User: How does a small protein grip a patch of loops where aromatic rings sit among acidic side chains? That is the problem posed by this lipid-binding protein from Lutibacter, possibly one domain of it.

Target: MKYIKLLILGLLLVTACSPNEGYEDYPVEKLSLSEVASDWWVIALEPDGVTPAFGGDYVLVTTYNTGDNDGKTMFIDDHQNFFEFKTKIDVNLSDKTFTGKDNVELYYDGEILLSNGSITKSSYITTSGTAMDEIYFEAEFDWYAGTTFIFKGHKRSGFLQDENPNY

Starting minibinder: GEEMEIRLKMKNKEGLSPEEIREAAERFVRKIVKLYFGKELDFDFEITEEPRIEDGILVVDARVRLLN

Advisor: It has to cover the rings without stranding charges away from water or a partner. Here the binder's first helix lies against target F54, F82, F83, E84, Y108 and W143, while its first strand and the following loop meet target E111, D142 and A145. All structures and outcomes here are computed, with no measured affinities behind them.

User: Taking each step on the best design so far, the parent, is binding enhanced by the binder swap L35Y?

Advisor: No, it is predicted to be diminished. L35, on the helix, nestles among target F54, F82, F83 and W143. Tyrosine keeps F54 and F82 and reaches G55, but loses F83 and W143, suggesting that its long, flat ring fits this hollow poorly.

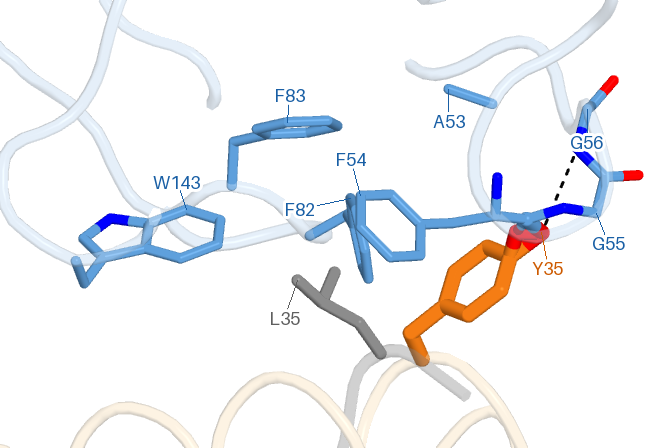
L35Y near target F54, F82, F83 and W143, with the old side chain gray, the new one orange and target residues blue. These views use one predicted model apiece and draw its polar contacts as dashes; the discussion ignores those that don't recur across predictions.

User: Gain, loss or no change from K31H?

Advisor: A predicted loss. The helix lysine pairs with target E84, hydrogen-bonds to the F83 backbone and lies against Y108 and W143. Histidine is shorter and mostly uncharged, but the variant has no reliable placement to show what it does instead.

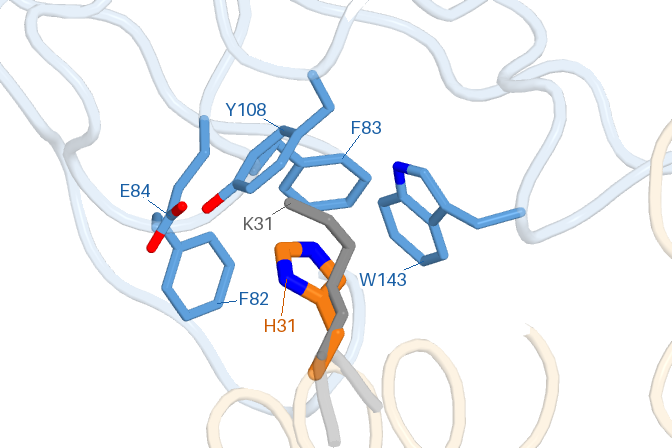
K31H near target F83, E84, Y108 and W143.

User: What's the effect of K11Q?

Advisor: Negative, by prediction. This loop lysine forms a salt bridge with target E111, rests against D142 and bonds to it backbone to backbone. Glutamine removes the charge, though the modelled complex is too uncertain to establish that as the cause.

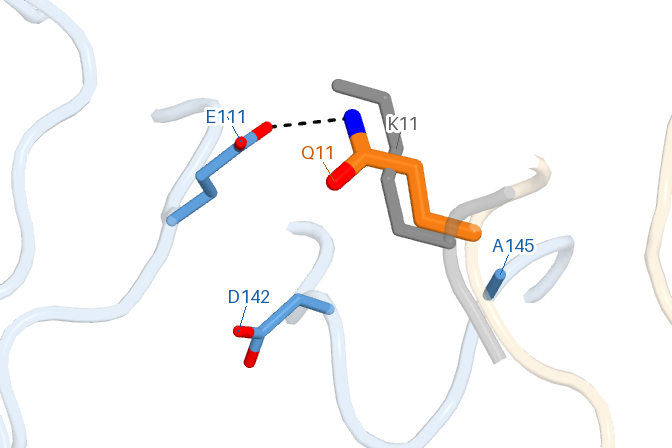
K11Q near target E111, D142 and A145.

User: Would you label L35F a gain, a loss or neutral?

Advisor: A computed loss, with no dependable pose. Phenylalanine lacks tyrosine's hydroxyl and still fares worse than leucine, so ring shape is the likelier problem among the target's aromatics.

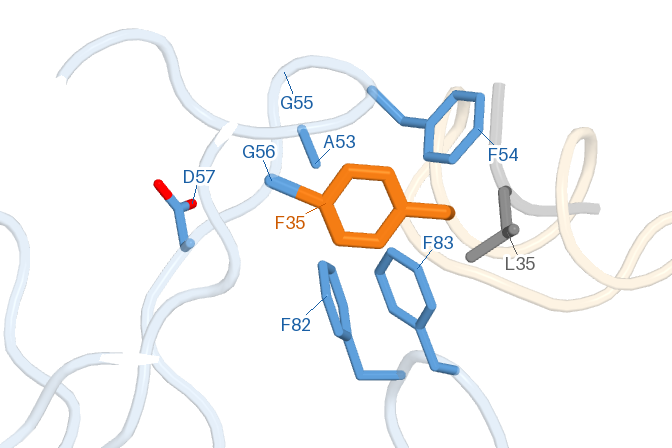
L35F near target F54, F82 and F83.

User: What would you expect from F28S?

Advisor: Expect much stronger binding, probably, and this becomes the parent. The helix phenylalanine lay against target D142 and W143, whereas serine only grazes W143. The contacts don't explain the gain, though removing a bulky ring may let the helix settle better.

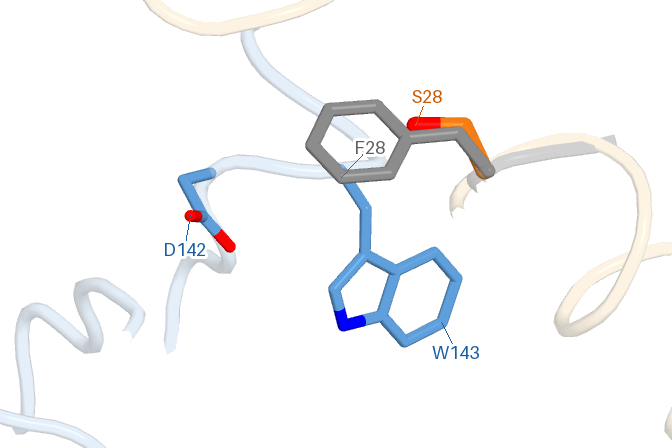
F28S near target D142 and W143.

User: Does I6L improve binding?

Advisor: Yes, in the prediction, and it is kept. Neither residue at this first-strand position touches the target steadily. Elsewhere, binder I32 loses target W143 and binder E40 approaches the like-charged target E84, neither of which accounts for an improvement.

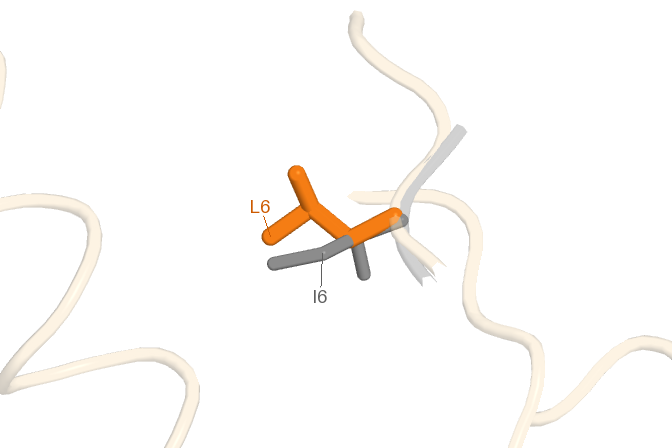
I6L, with no target residue close enough to draw.

User: Is binding enhanced by R27M?

Advisor: Yes, predicted binding is enhanced, and the swap carries forward. Arginine on the helix only brushed target Y108, while methionine's flexible, nonpolar chain lies against the ring. Binder R30 also gains a salt bridge with target E84 and a hydrogen bond to Y108, and binder K34 bonds to the target's Q80 backbone, so the benefit may be partly indirect.

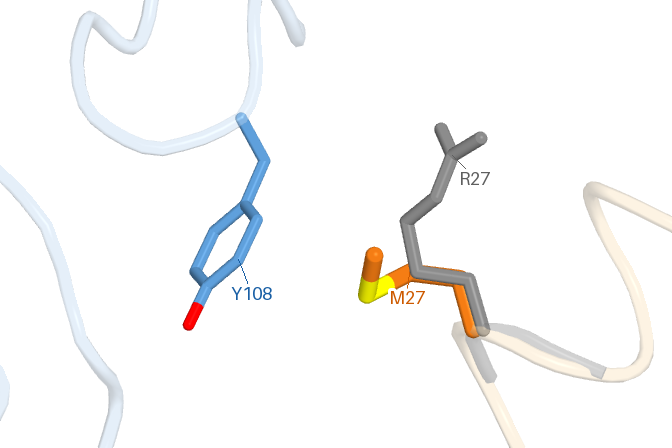
R27M beside target Y108.

User: Gain, loss or no change from A62V?

Advisor: No real change is predicted, so the parent stays. Neither side chain at this fourth-strand position makes lasting contact with the target.

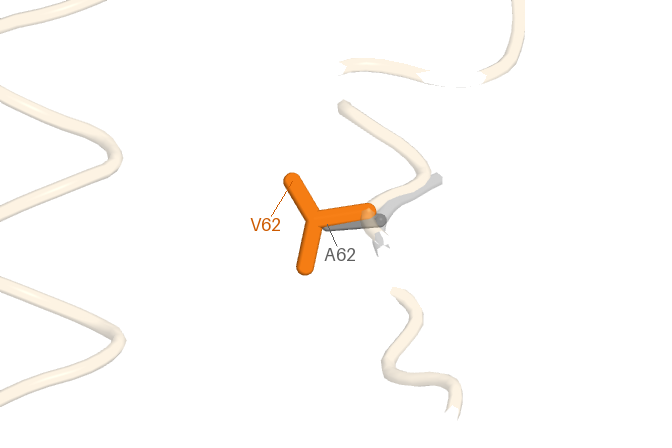
A62V, with no target residue within drawing range.

User: What's the effect of K9R/R30H/K31H/L35E?

Advisor: Strongly negative, as modelled. R9 keeps the strand's backbone bond to target A145. Both histidines hydrogen-bond to target E84, but the salt bridges from positions 30 and 31 are gone. E35 bonds to the target's F83 backbone, yet loses W143 and puts a charge among rings. Either change could be costly, and this step cannot separate them.

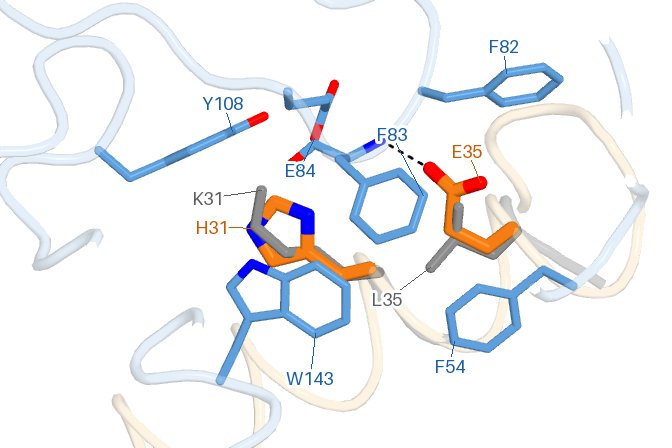
K31H and L35E near target F54, F82, F83, E84, Y108 and W143.

User: How would you label K31H/Y36E/E40P/A62V?

Advisor: A predicted gain, and the whole set enters the parent. H31 stays against target Y108 and W143 but gives up lysine's bonds to E84 and F83. E36, on the helix, touches target F54 as tyrosine did. P40 removes a loop acid near target E84, plausibly easing repulsion, while V62 stays clear of the target. Binder S28 now sits against target W143. No swap can claim the credit, and since K31H alone hurt an earlier parent, its effect may depend on its neighbors.

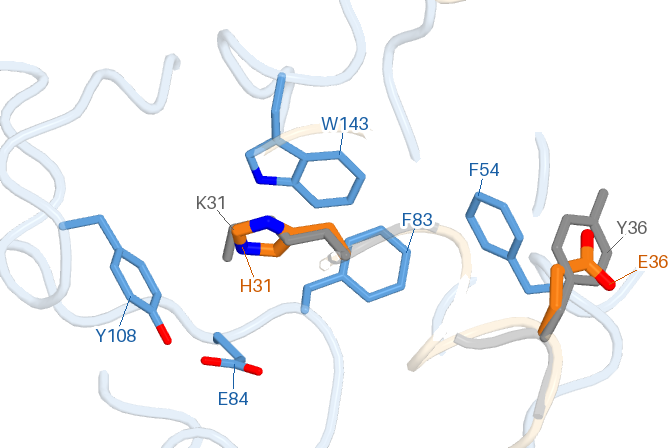
K31H and Y36E near target F54, E84, Y108 and W143.

User: What would you expect from R30N/K34H/L35A/I57E?

Advisor: Expect far weaker binding, likely. N30 loses target E84 and Y108, and H34 still touches E84 but drops the salt bridge and the bond to Q80. A35 is too short to reach target F82 and W143. On the fourth strand, E57 keeps target A145 but brings an acid near E140. Any of these could contribute.

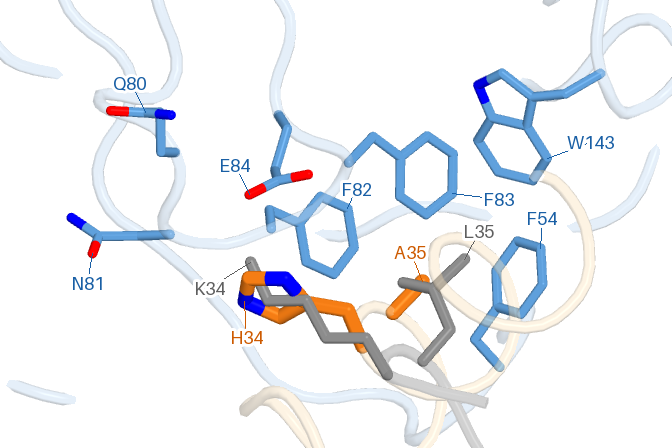
L35A and K34H near target F54, Q80, F82, F83, E84 and W143.

User: Does M10I improve binding?

Advisor: No, it's predicted to be roughly neutral and is not kept. The first-strand methionine rests on target W143, while isoleucine merely skims D142 and A145. Binder L35 also slips off target F82, so those contacts seem to have some slack.

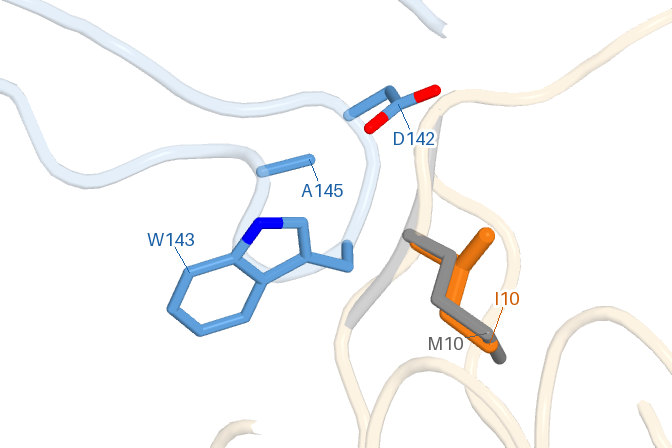
M10I near target D142, W143 and A145.

User: Is binding enhanced by K11R/R30K/H31A/L35N?

Advisor: No, it is predicted to be greatly diminished. R11 adds a salt bridge with target E140, and K30 keeps the one with E84 but loses Y108. A31 trades target Y108 for F54, and polar N35 retains only F54 of leucine's partners. The binder shifts position, perhaps because the helix has lost much of its hold on the rings.

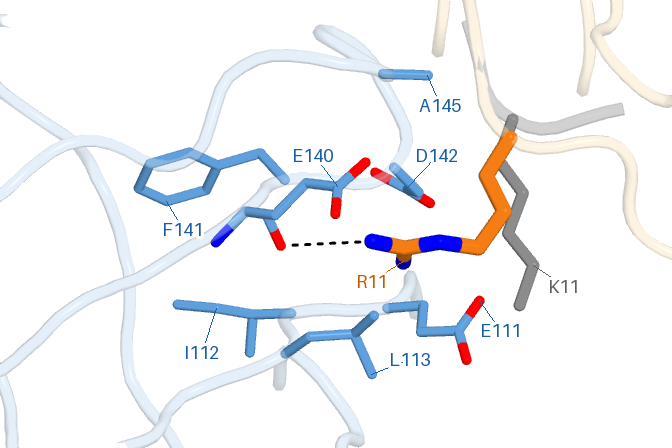
K11R near target E111, L113, E140 and D142.

User: Gain, loss or no change from K11F/M27L/K34Q/L35Q?

Advisor: A large predicted loss. F11 gives up the salt bridge with target E111 but spreads onto L113, E140, F141 and A145, and L27 still covers target Y108. Q34 loses its bonds to target E84 and Q80, while Q35 bonds to the F82 backbone but loses W143. The weakened helix contacts are plausible culprits, though none is isolated.

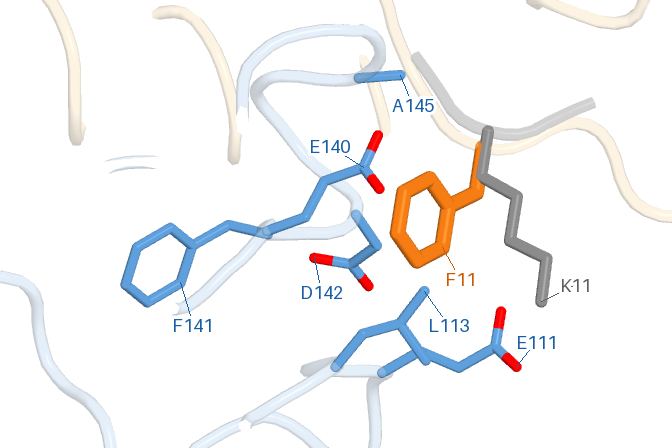
K11F near target E111, L113, E140, F141, D142 and A145.

User: What's the effect of M10F/H31Y/K34V/L35V?

Advisor: Strongly negative in the prediction, with no trustworthy arrangement to inspect. The swaps put larger rings where the parent meets target W143, remove a partner of E84 and shorten the leucine, but their individual costs are unknown.

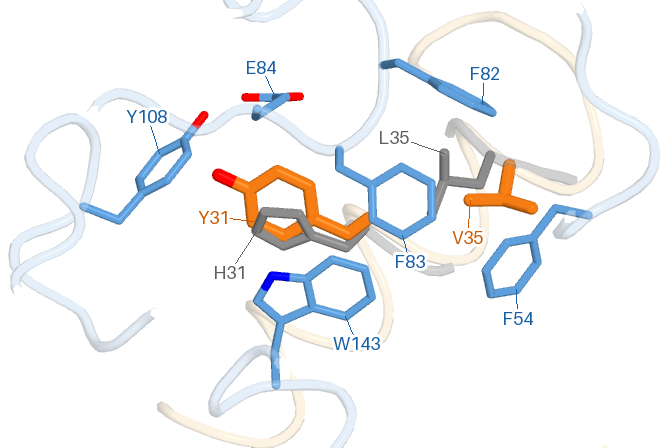
H31Y and L35V, overlaid on the parent's pose, near target F54, F82, F83, E84, Y108 and W143.

User: And your label for K9S/H31Y/E36D/I57S?

Advisor: A large computed loss, again without a settled pose. In the parent, K9 and I57 meet target A145, H31 meets Y108 and W143, and E36 meets F54. H31Y recurs from the previous step, which makes it suspect without proving it responsible.

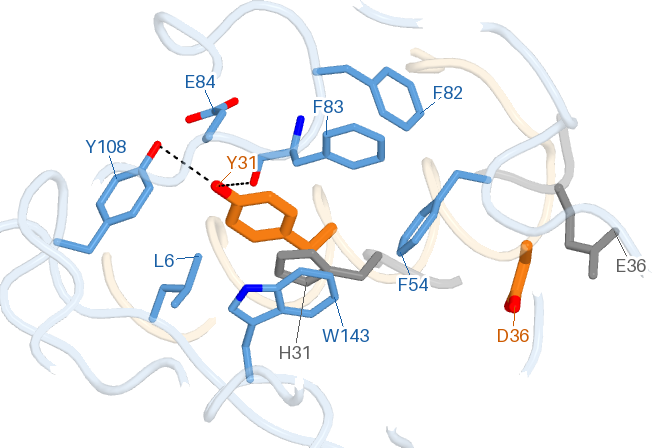
H31Y and E36D near target F54, E84, Y108 and W143.

User: What would you expect from K11Y?

Advisor: Expect roughly unchanged binding, so the parent stays. Tyrosine loses the salt bridge with target E111 but keeps the backbone bond to D142, hydrogen-bonds to E140 and contacts F141 and A145. That broader contact may repay the lost charge, as the smaller glutamine perhaps could not.

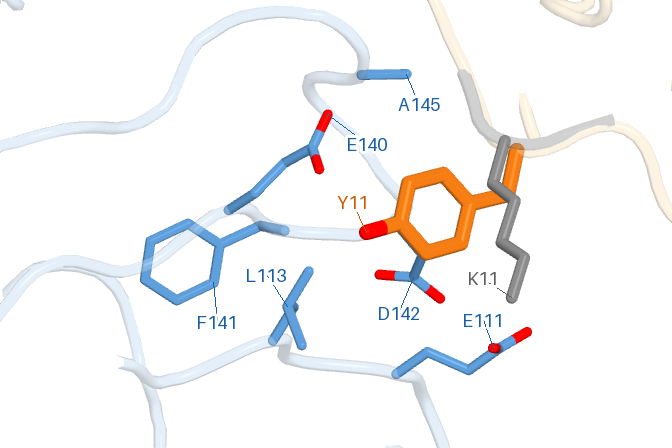
K11Y near target E111, E140, F141, D142 and A145.

User: Which design is best overall, and what does this target want?

Advisor: The best carries I6L/R27M/F28S/K31H/Y36E/E40P/A62V. It is predicted to bind far better than the start, with a confidently modelled interface.

Final sequence: GEEMELRLKMKNKEGLSPEEIREAAEMSVRHIVKLEFGKPLDFDFEITEEPRIEDGILVVDVRVRLLN

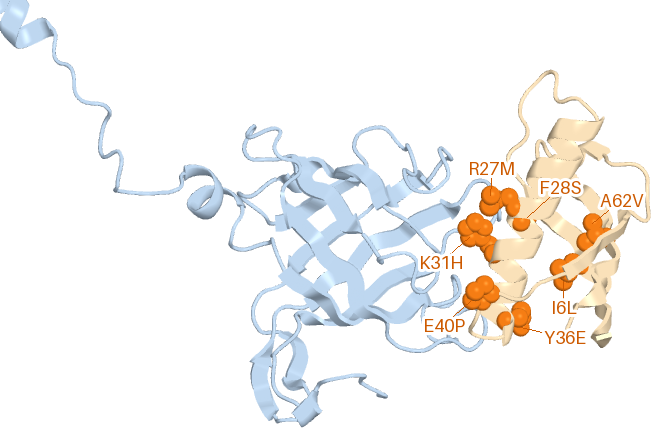
The final complex, with the target pale blue, the binder pale orange and side chains that differ from the start as orange spheres.

The predictions favor a helix that meets the target's rings with moderately sized side chains. That means leucine at binder position 35 among target F54, F82, F83 and W143, methionine at 27 against Y108, and small serine at 28, which in the final model bonds to the W143 backbone. Histidine at 31 suits Y108 and W143, but is supported only alongside its companion swaps.

Around that center, the favored design offers binder R30 and K34 to target E84, and pairs the backbones of binder K9 and K11 with target A145 and D142. Position 11 accepts lysine or tyrosine.

The predictions argue against aromatic rings at 35, phenylalanine at 28 and glutamine at 11. More tentatively, since the evidence comes from combined swaps, they disfavor small or polar residues at 35, tyrosine at 31, removing the positive charges at 30 and 34, and placing acids beside the target's own.